The target was a NifU-like protein from Chloroflexota, and the binder was a nanobody; residues are numbered sequentially along each chain shown.

Target sequence: MGDLYREQMLEHYHEPQNYGVLADAEVDVHLDNPTCGDTIHLTAQLDTEGRIAKVMFEGHGCVISMASASMLTEAVLGKTPQEVAALELHDIEDMMGGLRLSMGRVKCALLSVNALKKGLKERGRL
Starting nanobody sequence: DVQLVESGGGSVQAGGSLRLSCAASGKTASLQWMGWFRQAPGKEREGVAAGIVYSGRTYYADSVKGRFTVSLDNAENTVYLQMNSLKPEDTALYYCAATSGVGRFPDRPEKYDYWGQGTQVTVSS

Predicted starting complex, target first:
């Protein structure tokens, strides 16, 4: 179990999904974790039904924060802002294959989803 | 709700091939995973293959790697299972399953929200 989850996490860290910036995106948000120095730039576009149609990220950080961002951008396609807002820590741990995070890693794992939630809120979608 | 309808089951001799289809209808836009489980008589339901709807990333049980291929057609909300080099041990009732959950548990049936009725695959010696 640990080896499978570590392999998936390292794959997402080294070959991240949806890496980059969407031009002219509706959601365009930066978020930093000043405690550990992790940063993310998240851009997203919603479709005419209000579902997430495209999402991309760039950033710098630890394996946990970058792999979770890669996994998140894969996991939220087709979801509404309300479905994104309902995601909690246990969902992010499950997204990472059931990894249970120590207190020092929780902020890293939540950086991407918190950035997405922040950007959706700023656009009046939450 | 989501409805799943399987087709393509049947009887085949060992070494043969079958292709299963599963069409999803209803509120399918949030689906994250679609996949296949099977249950042989007297055994627990086991994961066979699954895919992430929007990325196409796939997962396979070790017993079917190299013989089975899962694929997804997002335009038609359909998942396929191509089964090659079939063995008598592959005889089972095959179920299509789907979930909107974000968890990466492709082989855990309790993590899937929607299920088809199943389609029988019988492989004779």
């Amino acid at each position: 179990m640990g080896d499978l989850y570590r392999e998936q996490m390292l794959e997402h860290y080294h070959e991240p999904q949806n890496y980059g910036v969407l031009a002219d995106a509706e959601v365009d948000v930066h978020l930093d974790n000043p405690t550990c120095g992790d940063t993310i730039h998240l851009t997203a576009q919603l479709d005419t039904e209000g579902r997430i149609a495209k999402v991309m990220f760039e950033g710098h950080g630890c394996v946990i924060s970058m792999a979770s961002a890669s996994m998140l951008t894969e996991a939220v396609l087709g979801k509404t802002p309300q479905e994104v807002a309902a995601l909690e820590l246990h969902d992010i741990e499950d997204m990472m294959g059931g990894l249970r995070l120590s207190m020092g890693r929780v902020k890293c794992a939540l950086l991407s989803v918190n950035a997405l939630k922040k950007g959706l809120k700023e656009r009046g979608r939450l | 709700d989501v409805q799943l309808v399987e087709s393509g089951g049947g009887s085949v001799q060992a070494g043969g091939s079958l292709r299963l289809s599963c069409a999803a209808s209803g509120k399918t836009a949030s689906l994250q995973w679609m996949g296949w489980f099977r249950q042989a008589p007297g055994k627990e339901r086991e994961g066979v293959a699954a895919g992430i709807v929007y990325s196409g990333r796939t997962y396979y049980a070790d017993s079917v790697k190299g013989r089975f291929t899962v694929s997804l057609d997002n335009a038609e909300n359909t998942v396929y299972l191509q089964m090659n080099s079939l063995k008598p041990e592959d005889t089972a009732l095959y179920y299509c399953a789907a979930t909107s959950g974000v968890g990466r548990f492709p082989d855990r049936p309790e993590k899937y929200d929607y299920w088809g009725q199943g389609t029988q695959v019988t492989v004779s010696s």

Nobody made or tested any binder described here: the structures are computed models, and every effect on binding is a prediction.

The starting nanobody served as the first baseline, a term used throughout for the best design so far. The first variant combined p.Ile52Thr and p.Arg57Leu, both in CDR2. In the baseline, Ile52 packed against the target's Glu74, and Arg57 formed salt bridges with the target's Glu11 and Glu74. Set against the baseline, the variant was predicted to bind about equally well, so the baseline stayed. Neither Thr52 nor Leu57 kept a steady contact with the target, and the neighboring Ser55 lost its hydrogen bond to Glu74. The contacts do not explain why these losses cost so little.

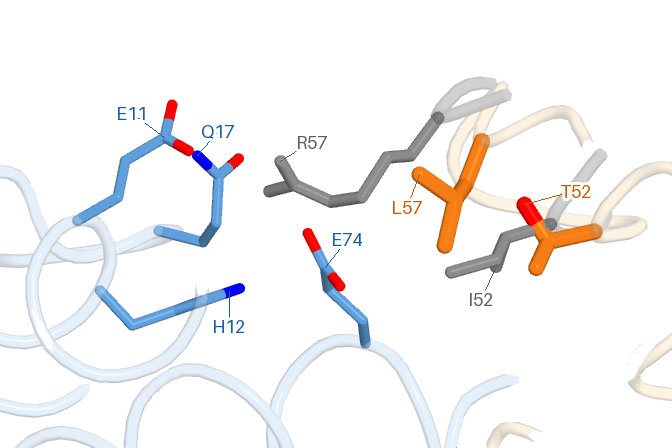
Close-up of p.Ile52Thr and p.Arg57Leu near target residues Glu11, His12, Gln17 and Glu74, with the old side chains gray, the new ones orange and the target's residues blue. Each close-up shows one of several predicted models, with close polar atoms joined by dashes; only those that persist from model to model count as bonds in the text.

The next variant carried a single mutation, p.Val102Ile, in CDR3. Val102 packed against Ala75, Leu87 and Asp91 of the target. With p.Val102Ile in place, the baseline was predicted to be outperformed as a binder of the target, and the variant became the new baseline. Ile102 kept all three contacts and added Met95, although Ile52 no longer packed on Glu74. The likely reason is size: isoleucine has one more carbon than valine, and so more nonpolar surface to bury.

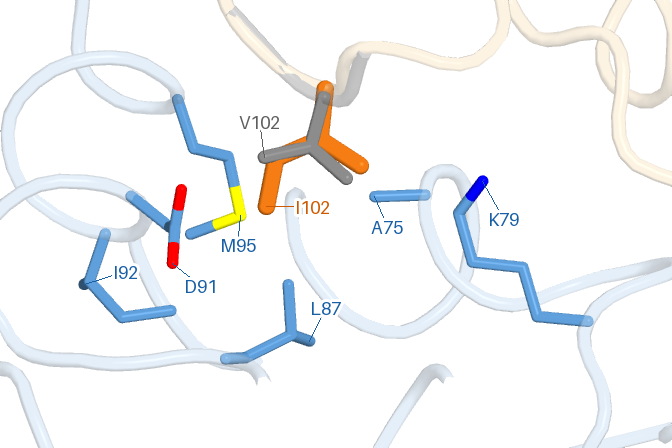
Close-up of p.Val102Ile beside target residues Ala75, Leu87, Asp91 and Met95.

Then p.Ser30Asp in CDR1 was paired with p.Ile102Asn in CDR3. Ser30 made a hydrogen bond to Lys79 through its backbone and another to Glu83, while Ile102 filled the nonpolar contact just described. Computationally, the binder carrying both mutations bound far less favorably than the baseline, which was kept. The model could not place the variant reliably, so its new contacts are unknown. Asp30 would probably have brought a negative charge toward Glu83, and Asn102 a polar group to a largely nonpolar spot; the pair does not show which mattered more.

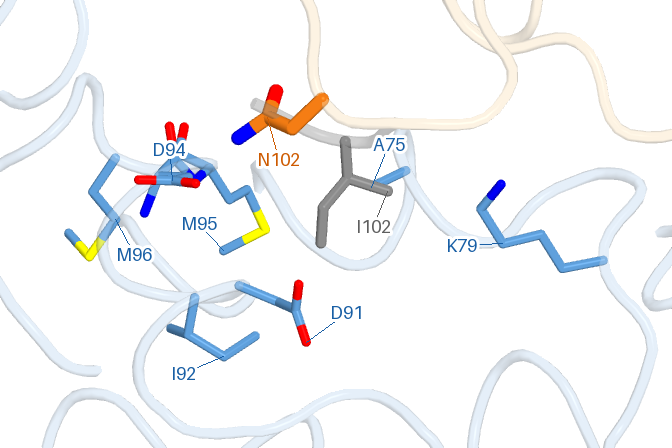
Close-up of p.Ile102Asn, with the variant laid onto the baseline's pose, near target residues Ala75, Asp91 and Met95.

Two neighbors in CDR3 changed next, p.Gly103Gln and p.Arg104Thr. Gly103 made only slight contact with Asp94 and Met95. Arg104 did much more: it packed on Met71 and Met95, formed a salt bridge with Glu74, bonded to the backbone of Met95, and shared a backbone-to-backbone hydrogen bond with Asp94. Set against the baseline, this variant was predicted to be a far inferior binder, and the baseline stayed. No dependable binding pose emerged. One plausible cause is that threonine is much smaller than arginine and offers less surface to the target.

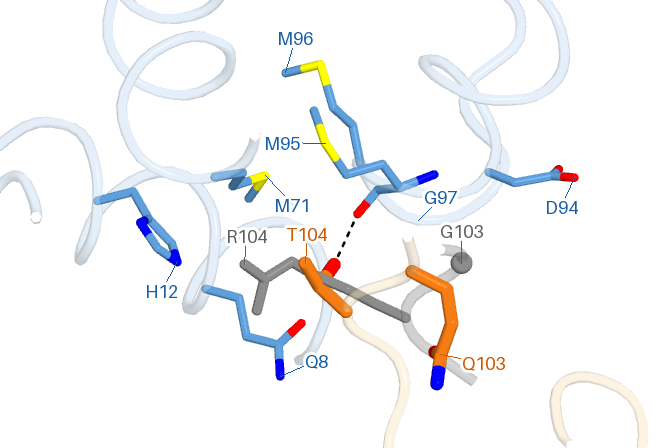
Close-up of p.Gly103Gln and p.Arg104Thr near target residues Met71, Asp94 and Met95.

The following variant joined p.Tyr54Glu in CDR2 with p.Ser100Arg and p.Phe105Leu in CDR3. Tyr54 packed on Leu77 and Gly78, Ser100 made a backbone hydrogen bond to Lys79, and Phe105 packed on Asp94, Gly97 and Gly98. With all three mutations in place, the baseline was predicted to remain much the better binder of the target, and it was retained. The variant's position on the target was too uncertain to read contacts from. Arg100 may have suffered from placing a positive charge near Lys79, but the three effects cannot be separated.

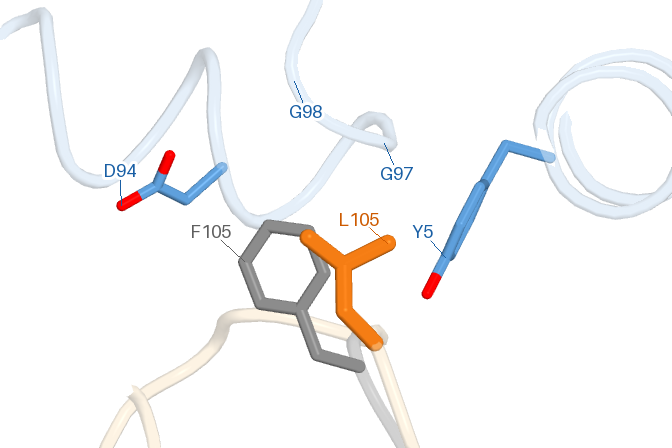
Close-up of p.Phe105Leu near target residues Tyr5, Asp94, Gly97 and Gly98.

Next came p.Ser30Thr, p.Tyr54Leu and p.Phe105Lys, which altered the hydrogen-bonding residue near Lys79 and Glu83, the tyrosine on Leu77 and Gly78, and the phenylalanine on Asp94, Gly97 and Gly98. Computationally, the binder carrying these mutations bound far less favorably than the baseline, which remained in use. Again the modelled pose was not trustworthy. Lys105 replaced a nonpolar ring with a charged, flexible chain, which may have weakened the packing, though the other two changes could also have contributed.

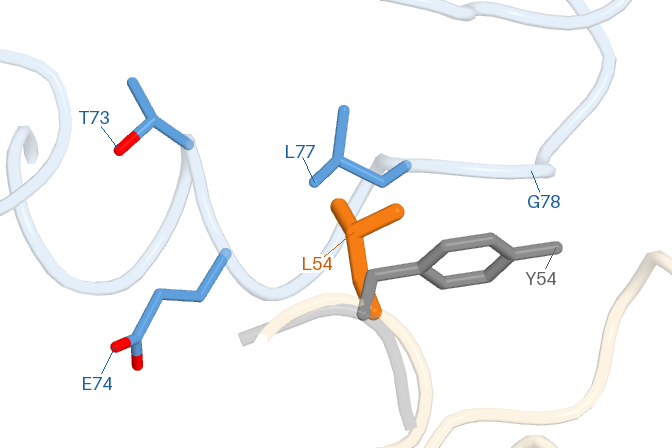
Close-up of p.Tyr54Leu, with the variant laid onto the baseline's pose, near target residues Glu74, Leu77 and Gly78.

Another triple variant contained p.Ser30Gly, p.Ile102Gly and p.Phe105Glu. It changed Ser30 again, along with the two nonpolar CDR3 residues that packed on Ala75, Leu87, Asp91 and Met95 (Ile102) and on Asp94, Gly97 and Gly98 (Phe105). Set against the baseline, it was predicted to be a far poorer binder, so the baseline stood. No contacts could be assigned with confidence. The likely problems were that Gly102 had no side chain to bury and that Glu105 would bring a negative charge near Asp94.

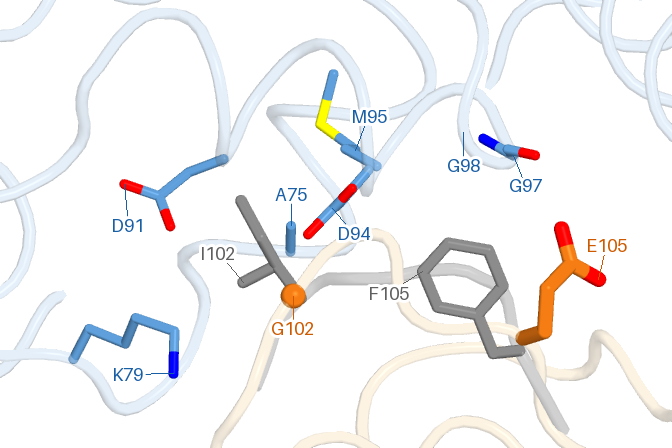
Close-up of p.Ile102Gly and p.Phe105Glu, with the variant laid onto the baseline's pose, near target residues Ala75, Asp91, Asp94 and Gly97.

The next variant put p.Tyr54Met in CDR2 together with p.Gly103Pro and p.Arg104Val in CDR3. Tyr54 still packed on Leu77 and Gly78, Gly103 still lay at the edge of Asp94 and Met95, and Arg104 still held its many contacts, including the salt bridge with Glu74. With these mutations in place, the baseline was predicted to be the better binder by a wide margin, and it was kept. The variant had no reliable pose. Proline restricts the backbone, which may have disturbed the loop next to the backbone bond with Asp94, but the mutations were not tested apart.

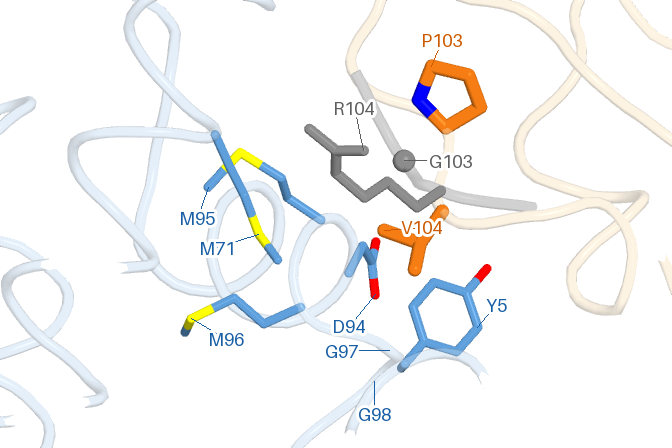
Close-up of p.Gly103Pro and p.Arg104Val near target residues Met71, Asp94 and Met95.

Positions 54 and 104 were then changed together, as p.Tyr54Arg and p.Arg104Tyr. The old contacts were those already described: Tyr54 on Leu77 and Gly78, and Arg104 on Met71, Met95, Glu74 and Asp94. Computationally, the binder carrying both mutations bound more favorably than the baseline, and it became the new baseline. Arg54 kept the packing on Leu77 and Gly78. Tyr104 gave up the salt bridge with Glu74 but packed on Tyr5 and Gln8 and kept the backbone bond with Asp94. Ile52 and Arg57 also packed on Glu74. Tyrosine's broad aromatic ring may have suited the new site, though the gain belongs to the pair.

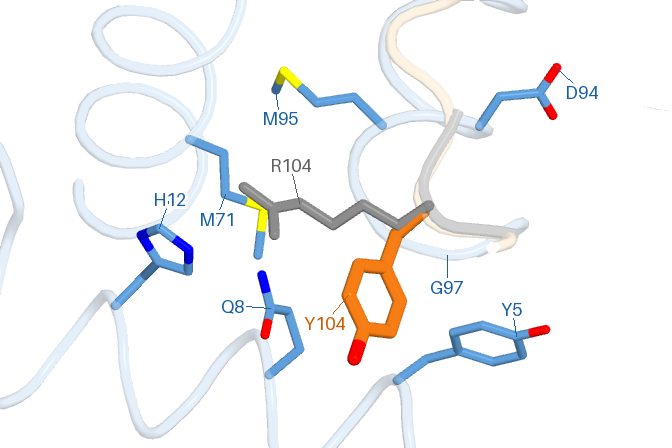
Close-up of p.Arg104Tyr near target residues Tyr5, Gln8, Met71, Asp94 and Met95.

The next variant had one mutation in each CDR: p.Gln32Asn, p.Ile52Arg and p.Phe105Leu. Gln32 packed on Ala75, Ile52 on Glu74, and Phe105 on Tyr5, Asp94, Gly97 and Gly98. Set against the baseline, the variant was predicted to be superior, and it became the new baseline. Asn32 formed hydrogen bonds to Lys79 and to the backbone of Ala75, Arg52 added a salt bridge with Glu74, and Leu105 kept Asp94 and Gly97. Elsewhere, Arg54 gained a bond to the backbone of Leu77 and Lys111 a salt bridge with Asp94, while Ser30 lost a bond to Arg51, Ser55 its bond to Glu74, and Arg57 its packing there. Opposite charges at Arg52 and Glu74 probably helped, but no single mutation can claim the gain.

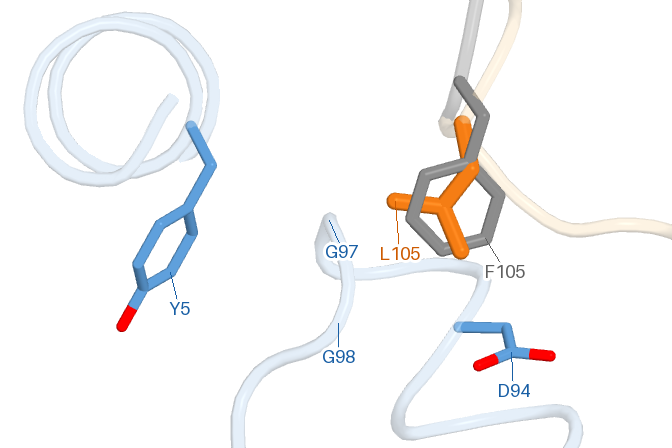
Close-up of p.Phe105Leu near target residues Tyr5, Asp94, Gly97 and Gly98.

A single mutation followed, p.Lys111Thr, at the CDR3 lysine that held the salt bridge with Asp94. With p.Lys111Thr in place, the baseline was predicted to be the better binder of the target, and it stayed. Thr111 made no steady contact. Since nothing else was mutated, the loss most likely reflects the missing positive charge opposite Asp94.

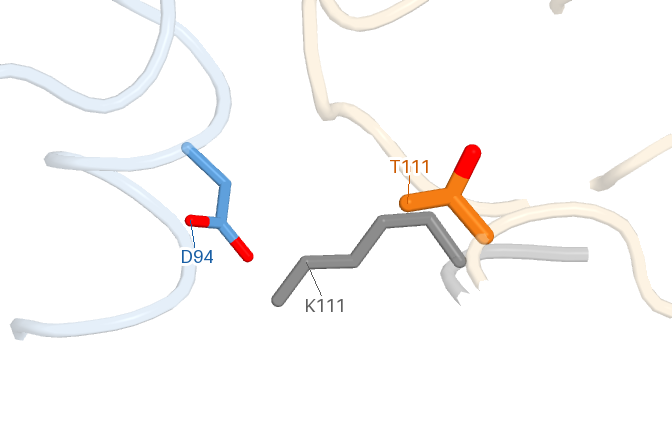
Close-up of p.Lys111Thr beside target residue Asp94.

Next, p.Arg54Gln was combined with p.Gly103Tyr and p.Tyr104His. Arg54 packed on Leu77 and bonded to its backbone, Gly103 only grazed Asp94 and Met95, and Tyr104 packed on Gln8 while sharing a backbone bond with Asp94. Computationally, the binder carrying these mutations bound far less favorably than the baseline, which was retained. Its placement was too uncertain to interpret. Histidine is smaller and more polar than tyrosine, which may have weakened packing at 104, but the mutations at 54 and 103 are equally open to suspicion.

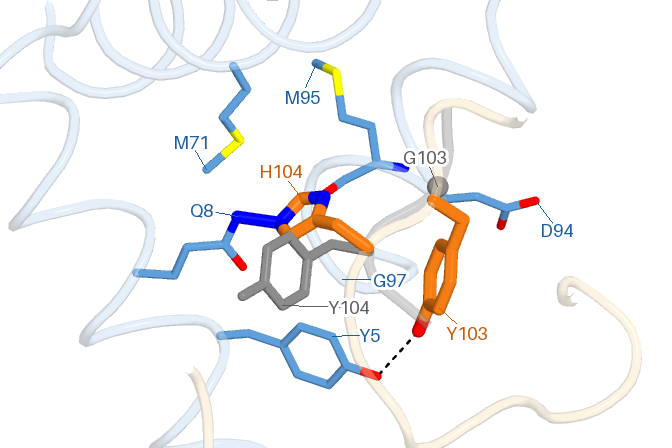
Close-up of p.Gly103Tyr and p.Tyr104His near target residues Gln8, Met71, Asp94 and Met95.

Two CDR3 contacts were then altered together by p.Ile102Asp and p.Lys111Pro: the nonpolar packing on Ala75, Leu87, Asp91 and Met95, and the salt bridge with Asp94. Set against the baseline, the variant was predicted to be far inferior, and the baseline remained. No firm pose was obtained. Asp102 would probably have been unwelcome beside Asp91 and the nonpolar residues, while Pro111 could not supply the lost positive charge.

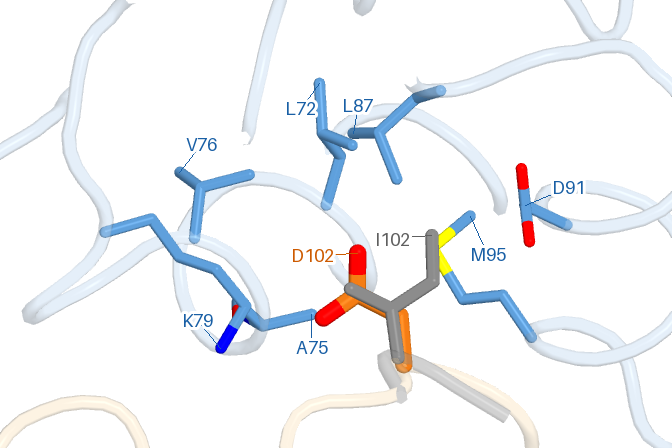
Close-up of p.Ile102Asp, with the variant laid onto the baseline's pose, near target residues Ala75, Leu87, Asp91 and Met95.

The next variant changed all three CDRs through p.Asn32Met, p.Arg52Tyr and p.Gly103Trp. Asn32 bonded to Lys79 and the backbone of Ala75, Arg52 held its salt bridge with Glu74, and Gly103 lay lightly against Asp94 and Met95. With these mutations in place, the baseline was predicted to remain far the better binder, and it was kept. Here the new contacts could be read: Met32 packed on Ala75, Tyr52 on Glu74 and Trp103 on Asp94. Arg54 now packed on Glu74 but lay close to the like-charged Lys79; Arg57 packed on His12, and Ala29 lost Arg51. The lost polar bonds and salt bridge plausibly outweighed the added packing.

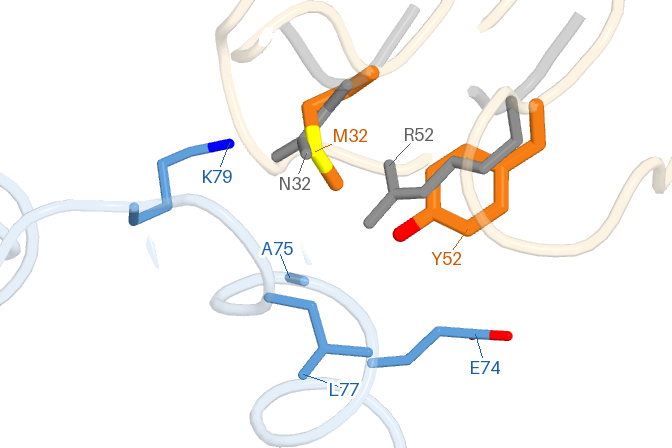
Close-up of p.Asn32Met and p.Arg52Tyr near target residues Glu74, Ala75, Leu77 and Lys79.

Subtler changes followed in CDR3: p.Ile102Leu, p.Gly103Ser and p.Leu105Phe. Ile102 packed on its four target residues, Gly103 made slight contact, and Leu105 packed on Asp94 and Gly97. Computationally, the binder carrying all three bound less favorably than the baseline, which stayed. Leu102 kept every contact of Ile102, and Ser103 touched the target as lightly as glycine had. Phe105 packed on Tyr5 and Gly97 but lost Asp94, while Tyr104 gained Met71 and Met95. These contacts do not clearly explain the decline.

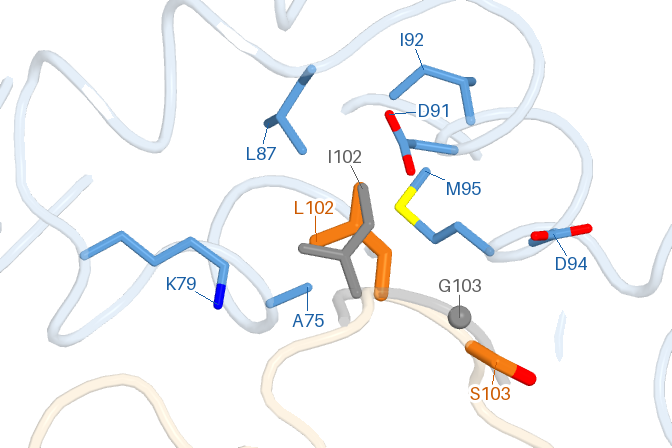
Close-up of p.Ile102Leu and p.Gly103Ser near target residues Ala75, Leu87, Asp91, Asp94 and Met95.

Then p.Ser30Asn was joined with p.Gly103Asp. Ser30 packed on Lys79, bonded to it through its backbone and bonded to Glu83; Gly103 remained at the edge of Asp94 and Met95. Set against the baseline, the variant was predicted to be much inferior, and the baseline held. Asn30 preserved all of serine's contacts and added Gly78, whereas Asp103 sat near the like-charged Asp94. That repulsion is the more likely problem, although Ala29 also lost its packing on Arg51.

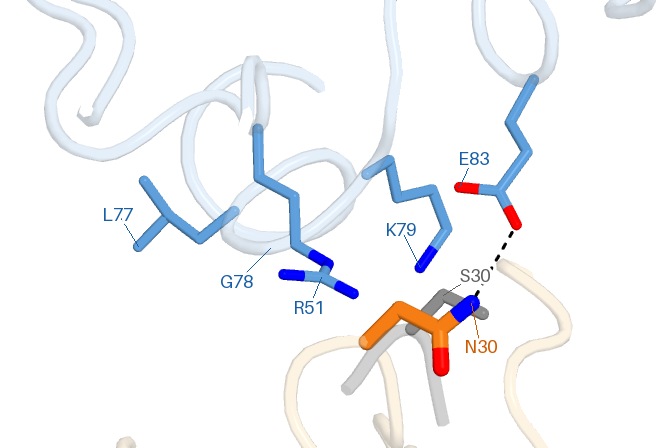
Close-up of p.Ser30Asn near target residues Arg51, Gly78, Lys79 and Glu83.

The same p.Ser30Asn mutation was also combined with p.Arg54Pro and p.Leu105Gly. Arg54 bonded to the backbone of Leu77 and packed on it, and Leu105 packed on Asp94 and Gly97. With these mutations in place, the baseline was predicted to be much the better binder, and it was not replaced. The variant could not be placed confidently. Pro54 could not offer arginine's side-chain hydrogen bond and Gly105 had no side chain to pack, so either may have contributed.

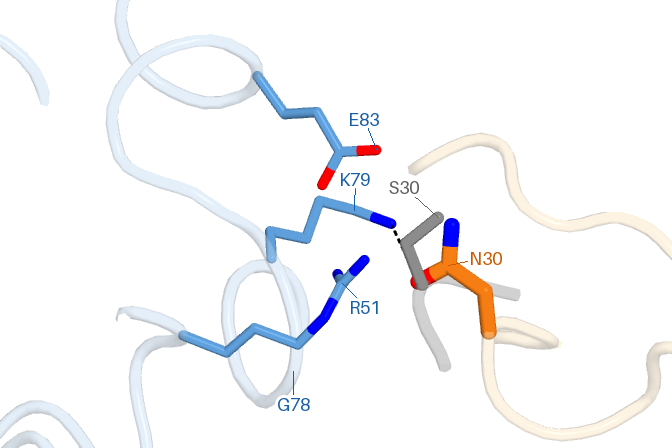
Close-up of p.Ser30Asn near target residues Arg51, Gly78, Lys79 and Glu83.

The overall best was therefore the variant that introduced Asn32, Arg52 and Leu105 on top of Ile102, Arg54 and Tyr104. It was predicted to bind far better than the starting nanobody, with a confidently modelled interface.

Final nanobody sequence: DVQLVESGGGSVQAGGSLRLSCAASGKTASLNWMGWFRQAPGKEREGVAAGRVRSGRTYYADSVKGRFTVSLDNAENTVYLQMNSLKPEDTALYYCAATSGIGYLPDRPEKYDYWGQGTQVTVSS

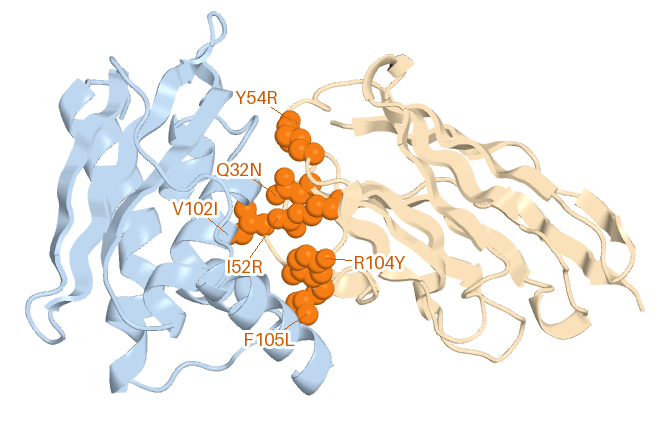
The whole final complex, with the target pale blue, the binder pale orange and the side chains that differ from the start shown as orange spheres.

For this target, the predictions favored a nonpolar CDR3 center framed by matched charges and hydrogen bonds. The clearest lessons came from single mutations: isoleucine was preferred to valine at 102, facing Ala75, Leu87, Asp91 and Met95, and lysine to threonine at 111, opposite Asp94. Asparagine, aspartate and glycine at 102 appeared only in much weaker combinations, so polar, acidic or missing side chains there looked risky.

The other preferences are less certain because mutations came together. Tyrosine at 104 and arginine at 54 improved the design as a pair, as did asparagine at 32, arginine at 52 and leucine at 105 as a trio. Position 105 seemed to want a nonpolar side chain: both phenylalanine and leucine featured in good designs, while lysine, glutamate and glycine appeared only in poor ones. Arginine at 52 suited Glu74, yet the early loss of Arg57's salt bridges cost little, so not every charge pair mattered equally.

Serine at 30 and 100 and glycine at 103 were best left alone, since every variant that changed them was predicted to be worse, though always alongside other mutations. Above all, the predictions advised against acidic residues facing Glu83, Asp91 or Asp94, and against extra positive charge beside Lys79.